Biochemist: The target is a DUF503 domain-containing protein from Actinomycetota.

Target sequence: MVTALTMHVAALDIDLHLPEARSLKAKRATVKAILEGARQRFRVAVAEVGFHDQWQRSRLGMAAVASTPGHVEEVLDEVERFVWSRPDIEIVAIDRRWLDGEG

Starting minibinder: SFNIDFAAYDLESKDLSIEEMATYRILKHMNKAAQSGDKKKIRDFFRLLESFVEKIPEVKEIYEEFAKAGNIGEPEAADRFIRLTLEKLAQ

Here is the predicted structure of the unmutated complex.
């Protein structure tokens, strides 16, 4: 068997519509709640990565690292469920990307 | 085809649980995947539903029947699953 990686990294690329946001301030409050909620619960790295100045659109990145790909997937599955559970957003797309060098 | 009028089920006005709301939203995306024939996305959305439907007994029954059948990635199977699930959520 070839030597397997001992570090596995994947991220969610989350494209959101915020139909109820009436200001940039309201959008940022919702985004902050999502980012901080995911970070605290799942210990993932989080950031808004696009649409910073649009009040009804946001793009979020959330990344996990673990010693097995199964554990990375378990963490990101939980993060994805958390995002899908929020009533104040519409999900345009969520894509999962593996960022380690071996496929 | 596979055109579903989600608004006709009047679920957005109901006081849905977190799990029911997430299920409803995922079904919309699953329907779009079925319309495009994207079997991998259909299967991925179906897998995502597992933990949510655990808390919705009648939907869980539907989920388990389709999981056992093993053909959920087929757009026709996905369409039947979505319609049956929406009907249960609307009750």
């Amino acid at each position: 068997m070839v030597t397997a990686l001992t570090m596995h990294v994947a991220a969610l690329d989350i494209d959101l519509h915020l139909p109820e946001a009436r200001s940039l301030k309201a959008k940022r409050a919702t985004v902050k709640a999502i980012l901080e909620g995911a970070r605290q619960r799942f210990r993932v790295a989080v950031a808004e990565v696009g649409f910073h100045d649009q009040w009804q659109r946001s793009r979020l990145g959330m990344a996990a690292v673990a010693s097995t790909p199964g554990h990375v997937e378990e963490v990101l599955d939980e993060v994805e469920r958390f995002v899908w559970s929020r009533p104040d957003i519409e999900i345009v797309a969520i894509d999962r990307r593996w960022l380690d060098g071996e496929g | 085809s596979f055109n579903i009028d989600f608004a006709a089920y009047d679920l957005e006005s109901k006081d849905l649980s977190i799990e029911e709301m997430a299920t409803y939203r995922i079904l919309k995306h699953m329907n779009k995947a079925a319309q495009s024939g994207d079997k991998k996305k259909i299967r991925d959305f179906f897998r995502l539903l597992e933990s949510f439907v655990e808390k919705i007994p009648e939907v869980k029954e539907i989920y388990e029947e389709f999981a056992k059948a093993g053909n959920i990635g087929e757009p026709e199977a996905a369409d039947r699953f979505i319609r049956l699930t929406l009907e249960k959520l609307a009750q």

Structural biologist: The structures and binding effects here are plausible, but all are computed rather than measured.

Biochemist: What does Ala22Gly, in the binder's first helix, do?

Structural biologist: Computed binding goes down sharply. Ala22 only grazes the target's Trp84, yet with glycine the binder has no reliable placement. Glycine favors helices much less than alanine does, so it may loosen the helix facing that tryptophan.

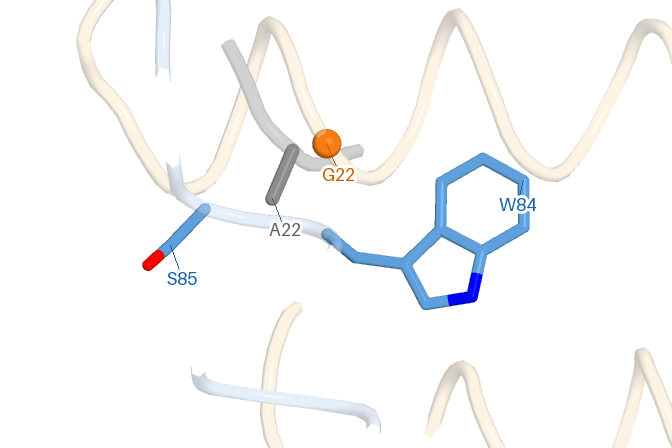
Ala22Gly near target Trp84 and Ser85, with the old side chain gray, the new one orange and target residues blue. In every panel, a dashed line is a polar contact in that particular model; only those that persist from model to model count as bonds in the text.

Biochemist: How about His29Arg in the first helix with Ser51Gly in the second?

Structural biologist: That pair sends computed binding far down. His29 lies against target Trp84, Ile91 and Val92 and hydrogen-bonds to the Ile91 backbone, while Ser51 hydrogen-bonds to target Arg81. The variant has no convincing docked arrangement, and either mutation could be responsible.

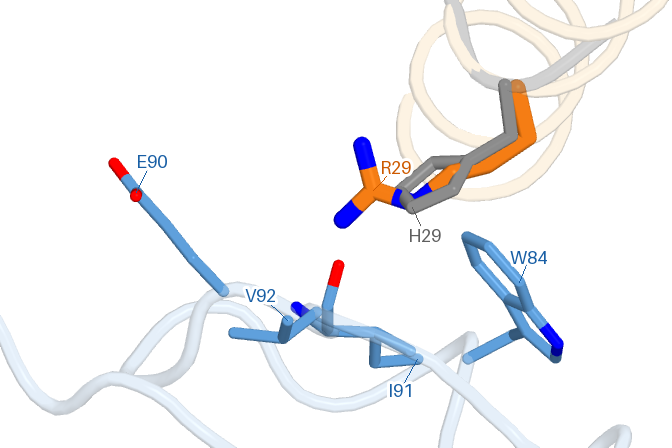
His29Arg, overlaid on the baseline pose, near target Trp84, Ile91 and Val92.

Biochemist: And Asp10Gly, in a binder loop?

Structural biologist: Computed binding goes up, making this the new baseline. Neither residue makes steady contact with the target, but the backbones of binder Arg47 and Leu48 gain hydrogen bonds to target Arg81. The effect looks indirect: glycine may let the loop adopt a shape that seats the binder better.

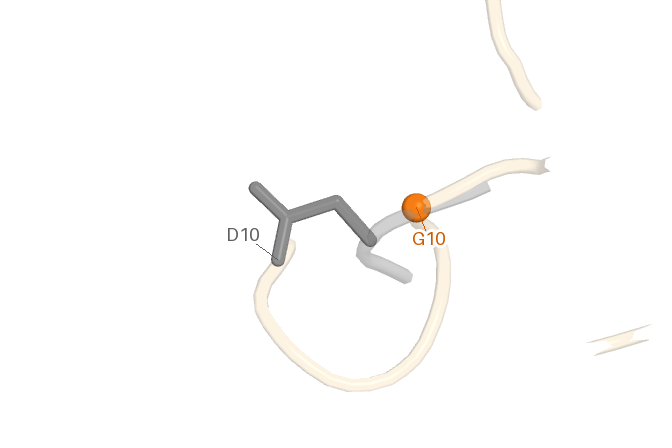
Asp10Gly, with no target residue close enough to draw.

Biochemist: What happens with Met21Gln in the first helix plus Phe45Met in the second?

Structural biologist: They bring computed binding down. Met21 rests against target Ser85 and Pro87, whereas glutamine only brushes Pro87. Met45 meets target Trp84 more fully than phenylalanine does, but hydrogen bonds from binder Arg25 to target Ile89 and from binder Arg47 to target Arg81 disappear. Poorer nonpolar packing at 21 may contribute, though the two effects cannot be separated.

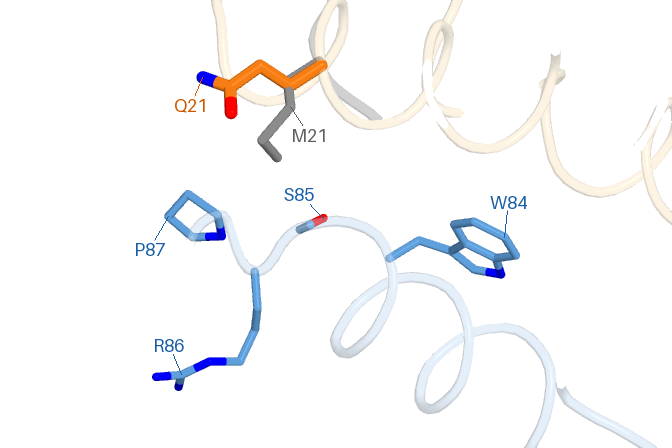
Met21Gln beside target Ser85 and Pro87.

Biochemist: What about Arg47Trp and Leu48Gln, neighbors in the second helix?

Structural biologist: Computed binding drops steeply. In the baseline, Arg47 forms a salt bridge with target Asp77, and Leu48 lies across target Asp77, Glu80 and Arg81. Removing a positive charge while making a nonpolar contact polar leaves no dependable pose, and either change could explain that.

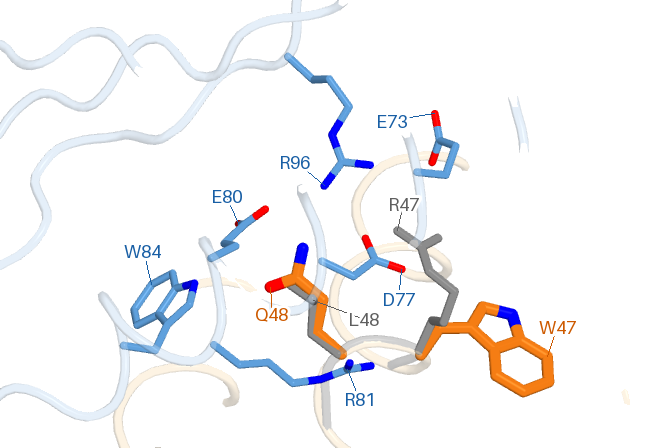
Arg47Trp and Leu48Gln, overlaid on the baseline pose, near target Asp77, Glu80 and Arg81.

Biochemist: How does the loop mutation Leu16Arg fare?

Structural biologist: Computed binding goes a long way down. Neither side chain touches the target consistently. Elsewhere, binder Met21 leaves target Pro87, and binder Arg25 and Arg47 lose their hydrogen bonds to target Ile89 and Arg81, respectively. Perhaps leucine supports the binder's own fold, but the contacts do not establish a cause.

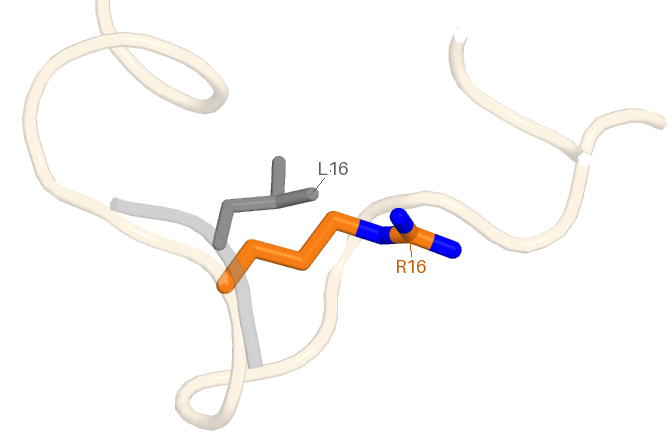
Leu16Arg, with no target residue near enough to show.

Biochemist: And Arg25Trp with His29Val, both in the first helix?

Structural biologist: Together they take computed binding down heavily, with no trustworthy pose. Both original residues contact target Trp84 and hydrogen-bond to the target backbone, Arg25 at Arg86 and Ile89, His29 at Ile91. Valine's side chain cannot hydrogen-bond, and tryptophan lacks arginine's flexible reach, so both are plausible culprits.

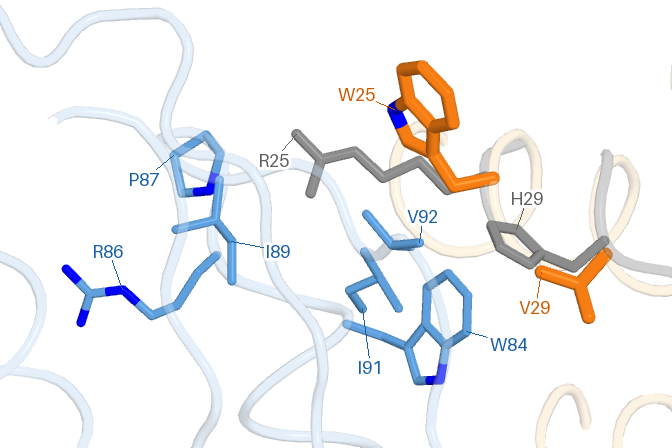
Arg25Trp and His29Val, overlaid on the baseline pose, near target Trp84, Arg86, Ile89 and Ile91.

Biochemist: What does Arg47Leu do alone?

Structural biologist: It drives computed binding far down, and the binder's position becomes uncertain. Leucine suits a helix but cannot replace the salt bridge to target Asp77, which suggests that this acidic patch needs a polar, preferably positive, partner.

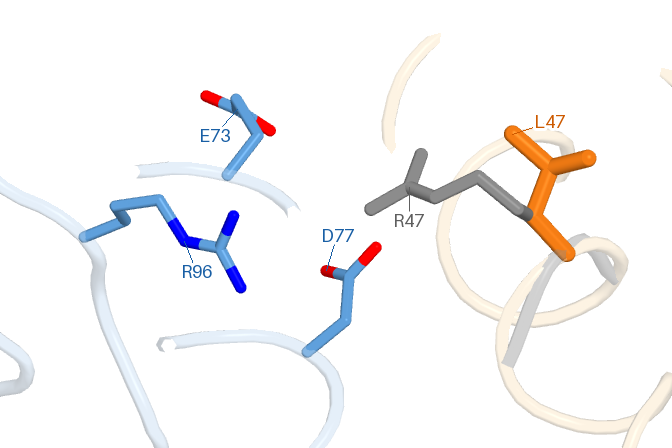
Arg47Leu, overlaid on the baseline pose, near target Glu73, Asp77 and Arg96.

Biochemist: What about Met21Ile?

Structural biologist: Computed binding falls a great deal. Methionine reaches target Ser85 and Pro87, while isoleucine keeps no stable contact. Both are nonpolar, so shape probably matters here: isoleucine is shorter and branches close to the backbone.

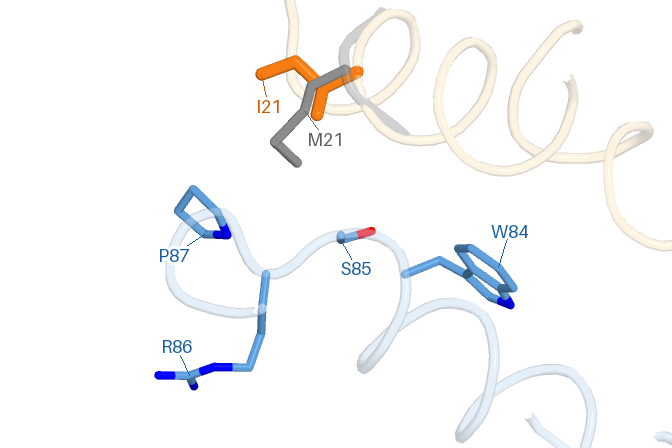
Met21Ile near target Ser85 and Pro87.

Biochemist: And Ile26Trp, in the first helix?

Structural biologist: Down goes computed binding, by a wide margin. Ile26 sits against target Trp84, and the variant cannot be placed with confidence. A bulky indole probably crowds a spot that isoleucine already fills.

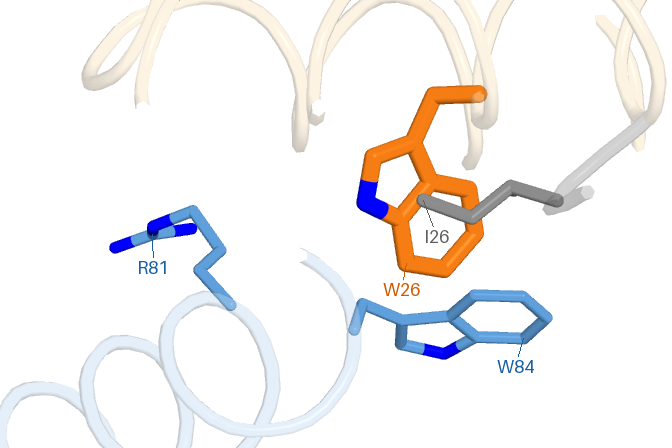
Ile26Trp near target Arg81 and Trp84.

Biochemist: What comes of Arg25Lys together with Ser51Gly?

Structural biologist: Computed binding goes up, and both mutations join the baseline. Lys25 stays against target Trp84, and hydrogen-bonds to the target backbone at Trp84 and Arg86, where arginine uses Arg86 and Ile89. Gly51 gives up serine's hydrogen bond and only skims target Arg81, while binder Phe45 gains contact with Trp84. Neither mutation earns the credit alone, but tolerance of Gly51 here hints that His29Arg is the problem in the earlier pairing.

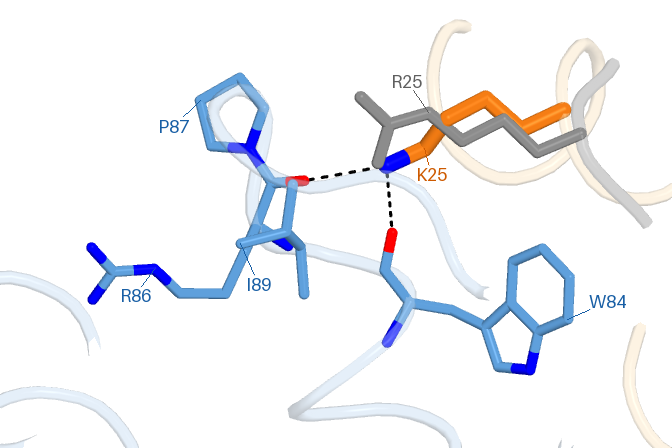
Arg25Lys beside target Trp84, Arg86 and Ile89.

Biochemist: How does Arg47Lys compare with that baseline?

Structural biologist: Computed binding goes down. Lysine keeps the charge but holds neither the salt bridge to target Asp77 nor the backbone hydrogen bond to target Arg81, and binder Leu48 loses its grip on Arg81 too. Charge alone seems insufficient; arginine's longer reach and broad guanidinium group may matter.

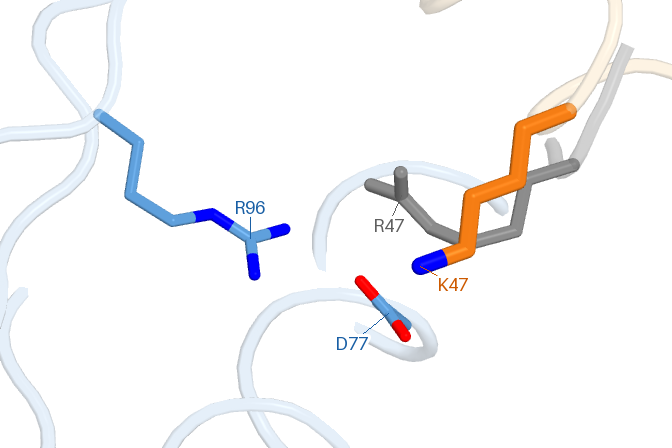
Arg47Lys near target Asp77 and Arg96.

Biochemist: And Leu48Glu?

Structural biologist: The result is a large fall in computed binding, with no credible pose. Leu48 nestles against target Glu80, Arg81 and Trp84. Glutamate would put a negative charge near target Asp77 and Glu80, probably trading nonpolar packing for repulsion.

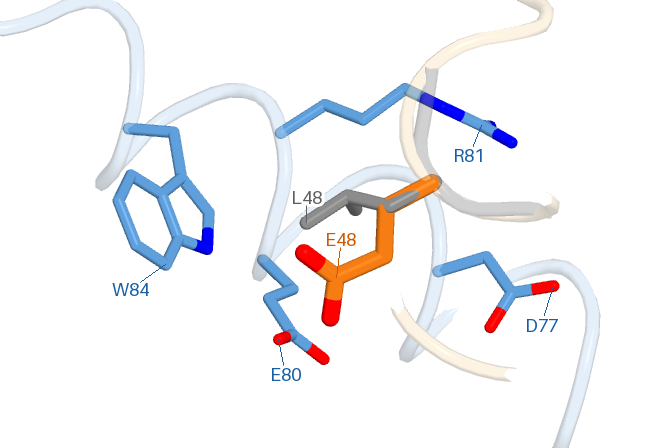
Leu48Glu, overlaid on the baseline pose, near target Asp77, Glu80, Arg81 and Trp84.

Biochemist: What about Leu48Val?

Structural biologist: Computed binding goes up strongly, so this becomes the baseline. Valine contacts target Asp77 and Glu80, giving up leucine's packing with Arg81 and Trp84 but keeping the backbone hydrogen bond to Arg81. Binder Ala22 now presses on Trp84, and binder Lys41 hydrogen-bonds to the backbone of target Ile94. There are apparent costs: binder Met21 leaves target Ser85, binder Lys25 loses its hydrogen bonds to the target backbone, and binder Asp44 approaches the like-charged target Glu73. The smaller side chain may let the whole binder settle into a better position.

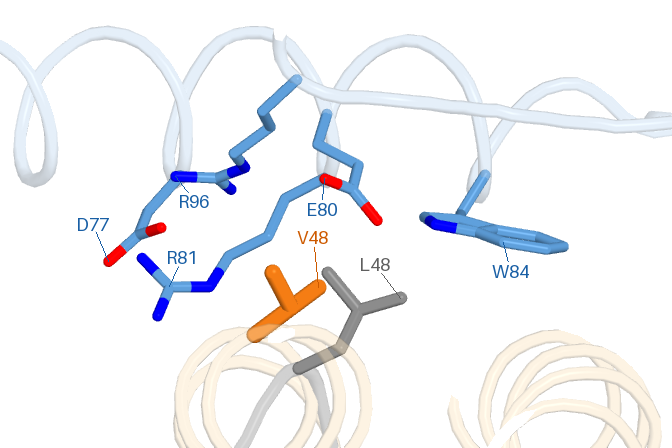
Leu48Val near target Asp77, Glu80, Arg81 and Trp84.

Biochemist: What happens with Lys25Arg plus Asp44Glu in the second helix?

Structural biologist: Computed binding goes down sharply, and no clear binding mode remains. In the baseline, Lys25 leans on target Trp84 and Asp44 lies near target Glu73. A longer acid might increase repulsion, or arginine, tolerated in earlier baselines, might not fit the shifted interface. This variant cannot distinguish the two.

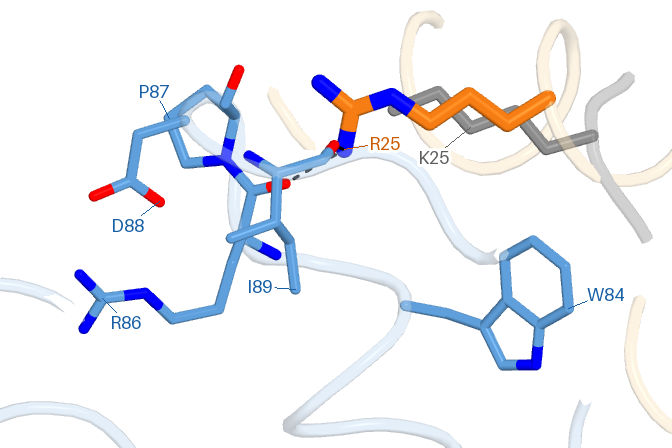
Lys25Arg near target Trp84, Arg86 and Ile89.

Biochemist: And Lys25Gly?

Structural biologist: That pushes computed binding far down and leaves the docking uncertain. Glycine removes the long side chain lying against target Trp84 and may also weaken the helix.

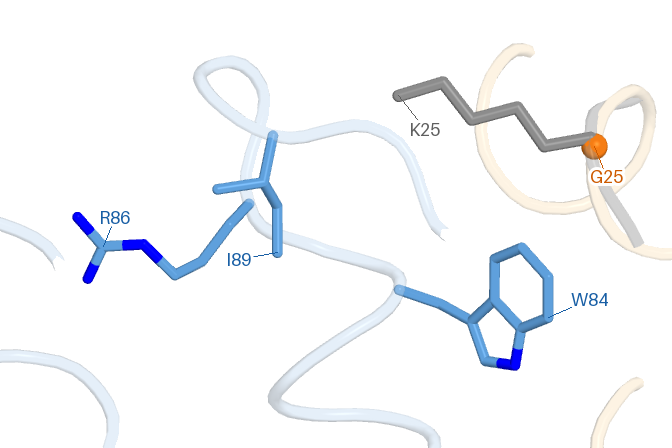
Lys25Gly, overlaid on the baseline pose, near target Trp84, Arg86 and Ile89.

Biochemist: How does Ile26Trp do on the current baseline?

Structural biologist: Computed binding again goes down steeply. Isoleucine still contacts target Trp84, and tryptophan again yields no reliable placement. The same result in two backgrounds supports the idea that space is limited here.

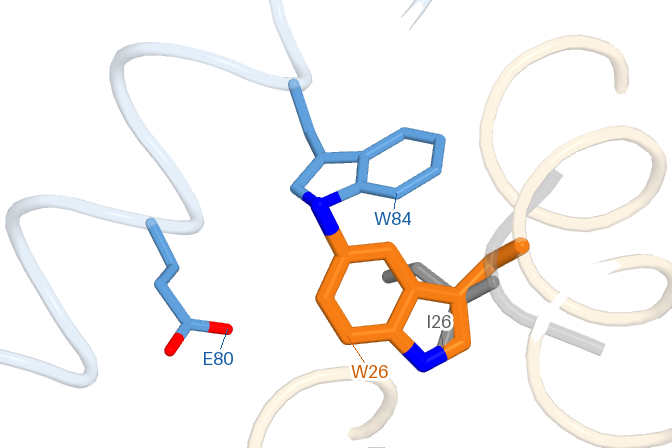
Ile26Trp near target Glu80 and Trp84.

Biochemist: What does Arg47Asn do?

Structural biologist: It takes computed binding down. In this baseline, Arg47 forms salt bridges with target Glu73 and Asp77, despite lying near the positive target Arg96. Asparagine retains only the backbone hydrogen bond to target Arg81, so losing the charge pairing is the likely cost.

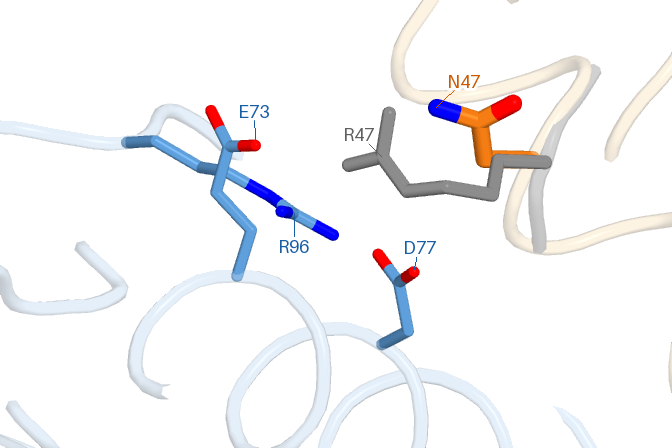
Arg47Asn near target Glu73, Asp77 and Arg96.

Biochemist: Which design comes out best overall?

Structural biologist: The one carrying Asp10Gly, Arg25Lys, Leu48Val and Ser51Gly. Its computed binding is far above the starting design's, and its interface is predicted with confidence.

Final sequence: SFNIDFAAYGLESKDLSIEEMATYKILKHMNKAAQSGDKKKIRDFFRVLEGFVEKIPEVKEIYEEFAKAGNIGEPEAADRFIRLTLEKLAQ

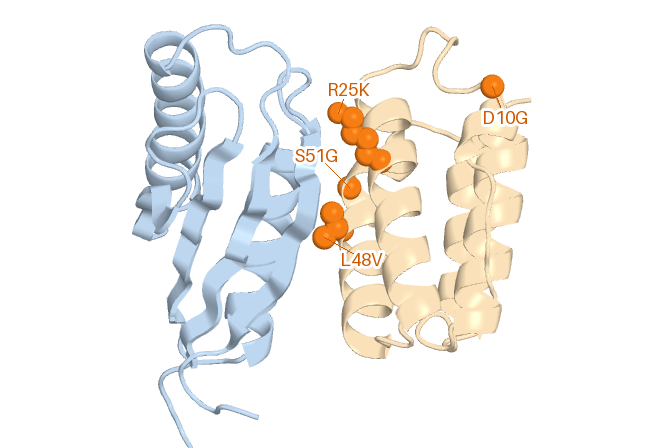
The final complex, with the target pale blue, the binder pale orange and side chains that differ from the start as orange spheres.

Biochemist: So what does this target want from a binder?

Structural biologist: The predictions favor a close fit around target Trp84, supplied by binder Ala22, Lys25, Ile26, His29 and Phe52. That means a small helix-forming residue at 22, a long flexible one at 25, a medium-sized nonpolar one at 26, and histidine at 29 to hydrogen-bond to the backbone of target Ile91.

Along the target's acidic helix face, they favor arginine at binder position 47 to pair with Glu73 and Asp77, and compact, nonpolar valine at 48. Binder Lys40 and Lys41 add salt bridges to target Glu73 and Asp95, and binder Ile18 and Phe45 contact target Ser85 and Ile94, though no variant isolates their contributions.

The predictions disfavor glycine at binder positions 22 and 25, tryptophan at 26, an acid at 48, and replacing Arg47, even with lysine. Binder loops away from the target also count: favor glycine at 10, and avoid swapping Leu16 for arginine.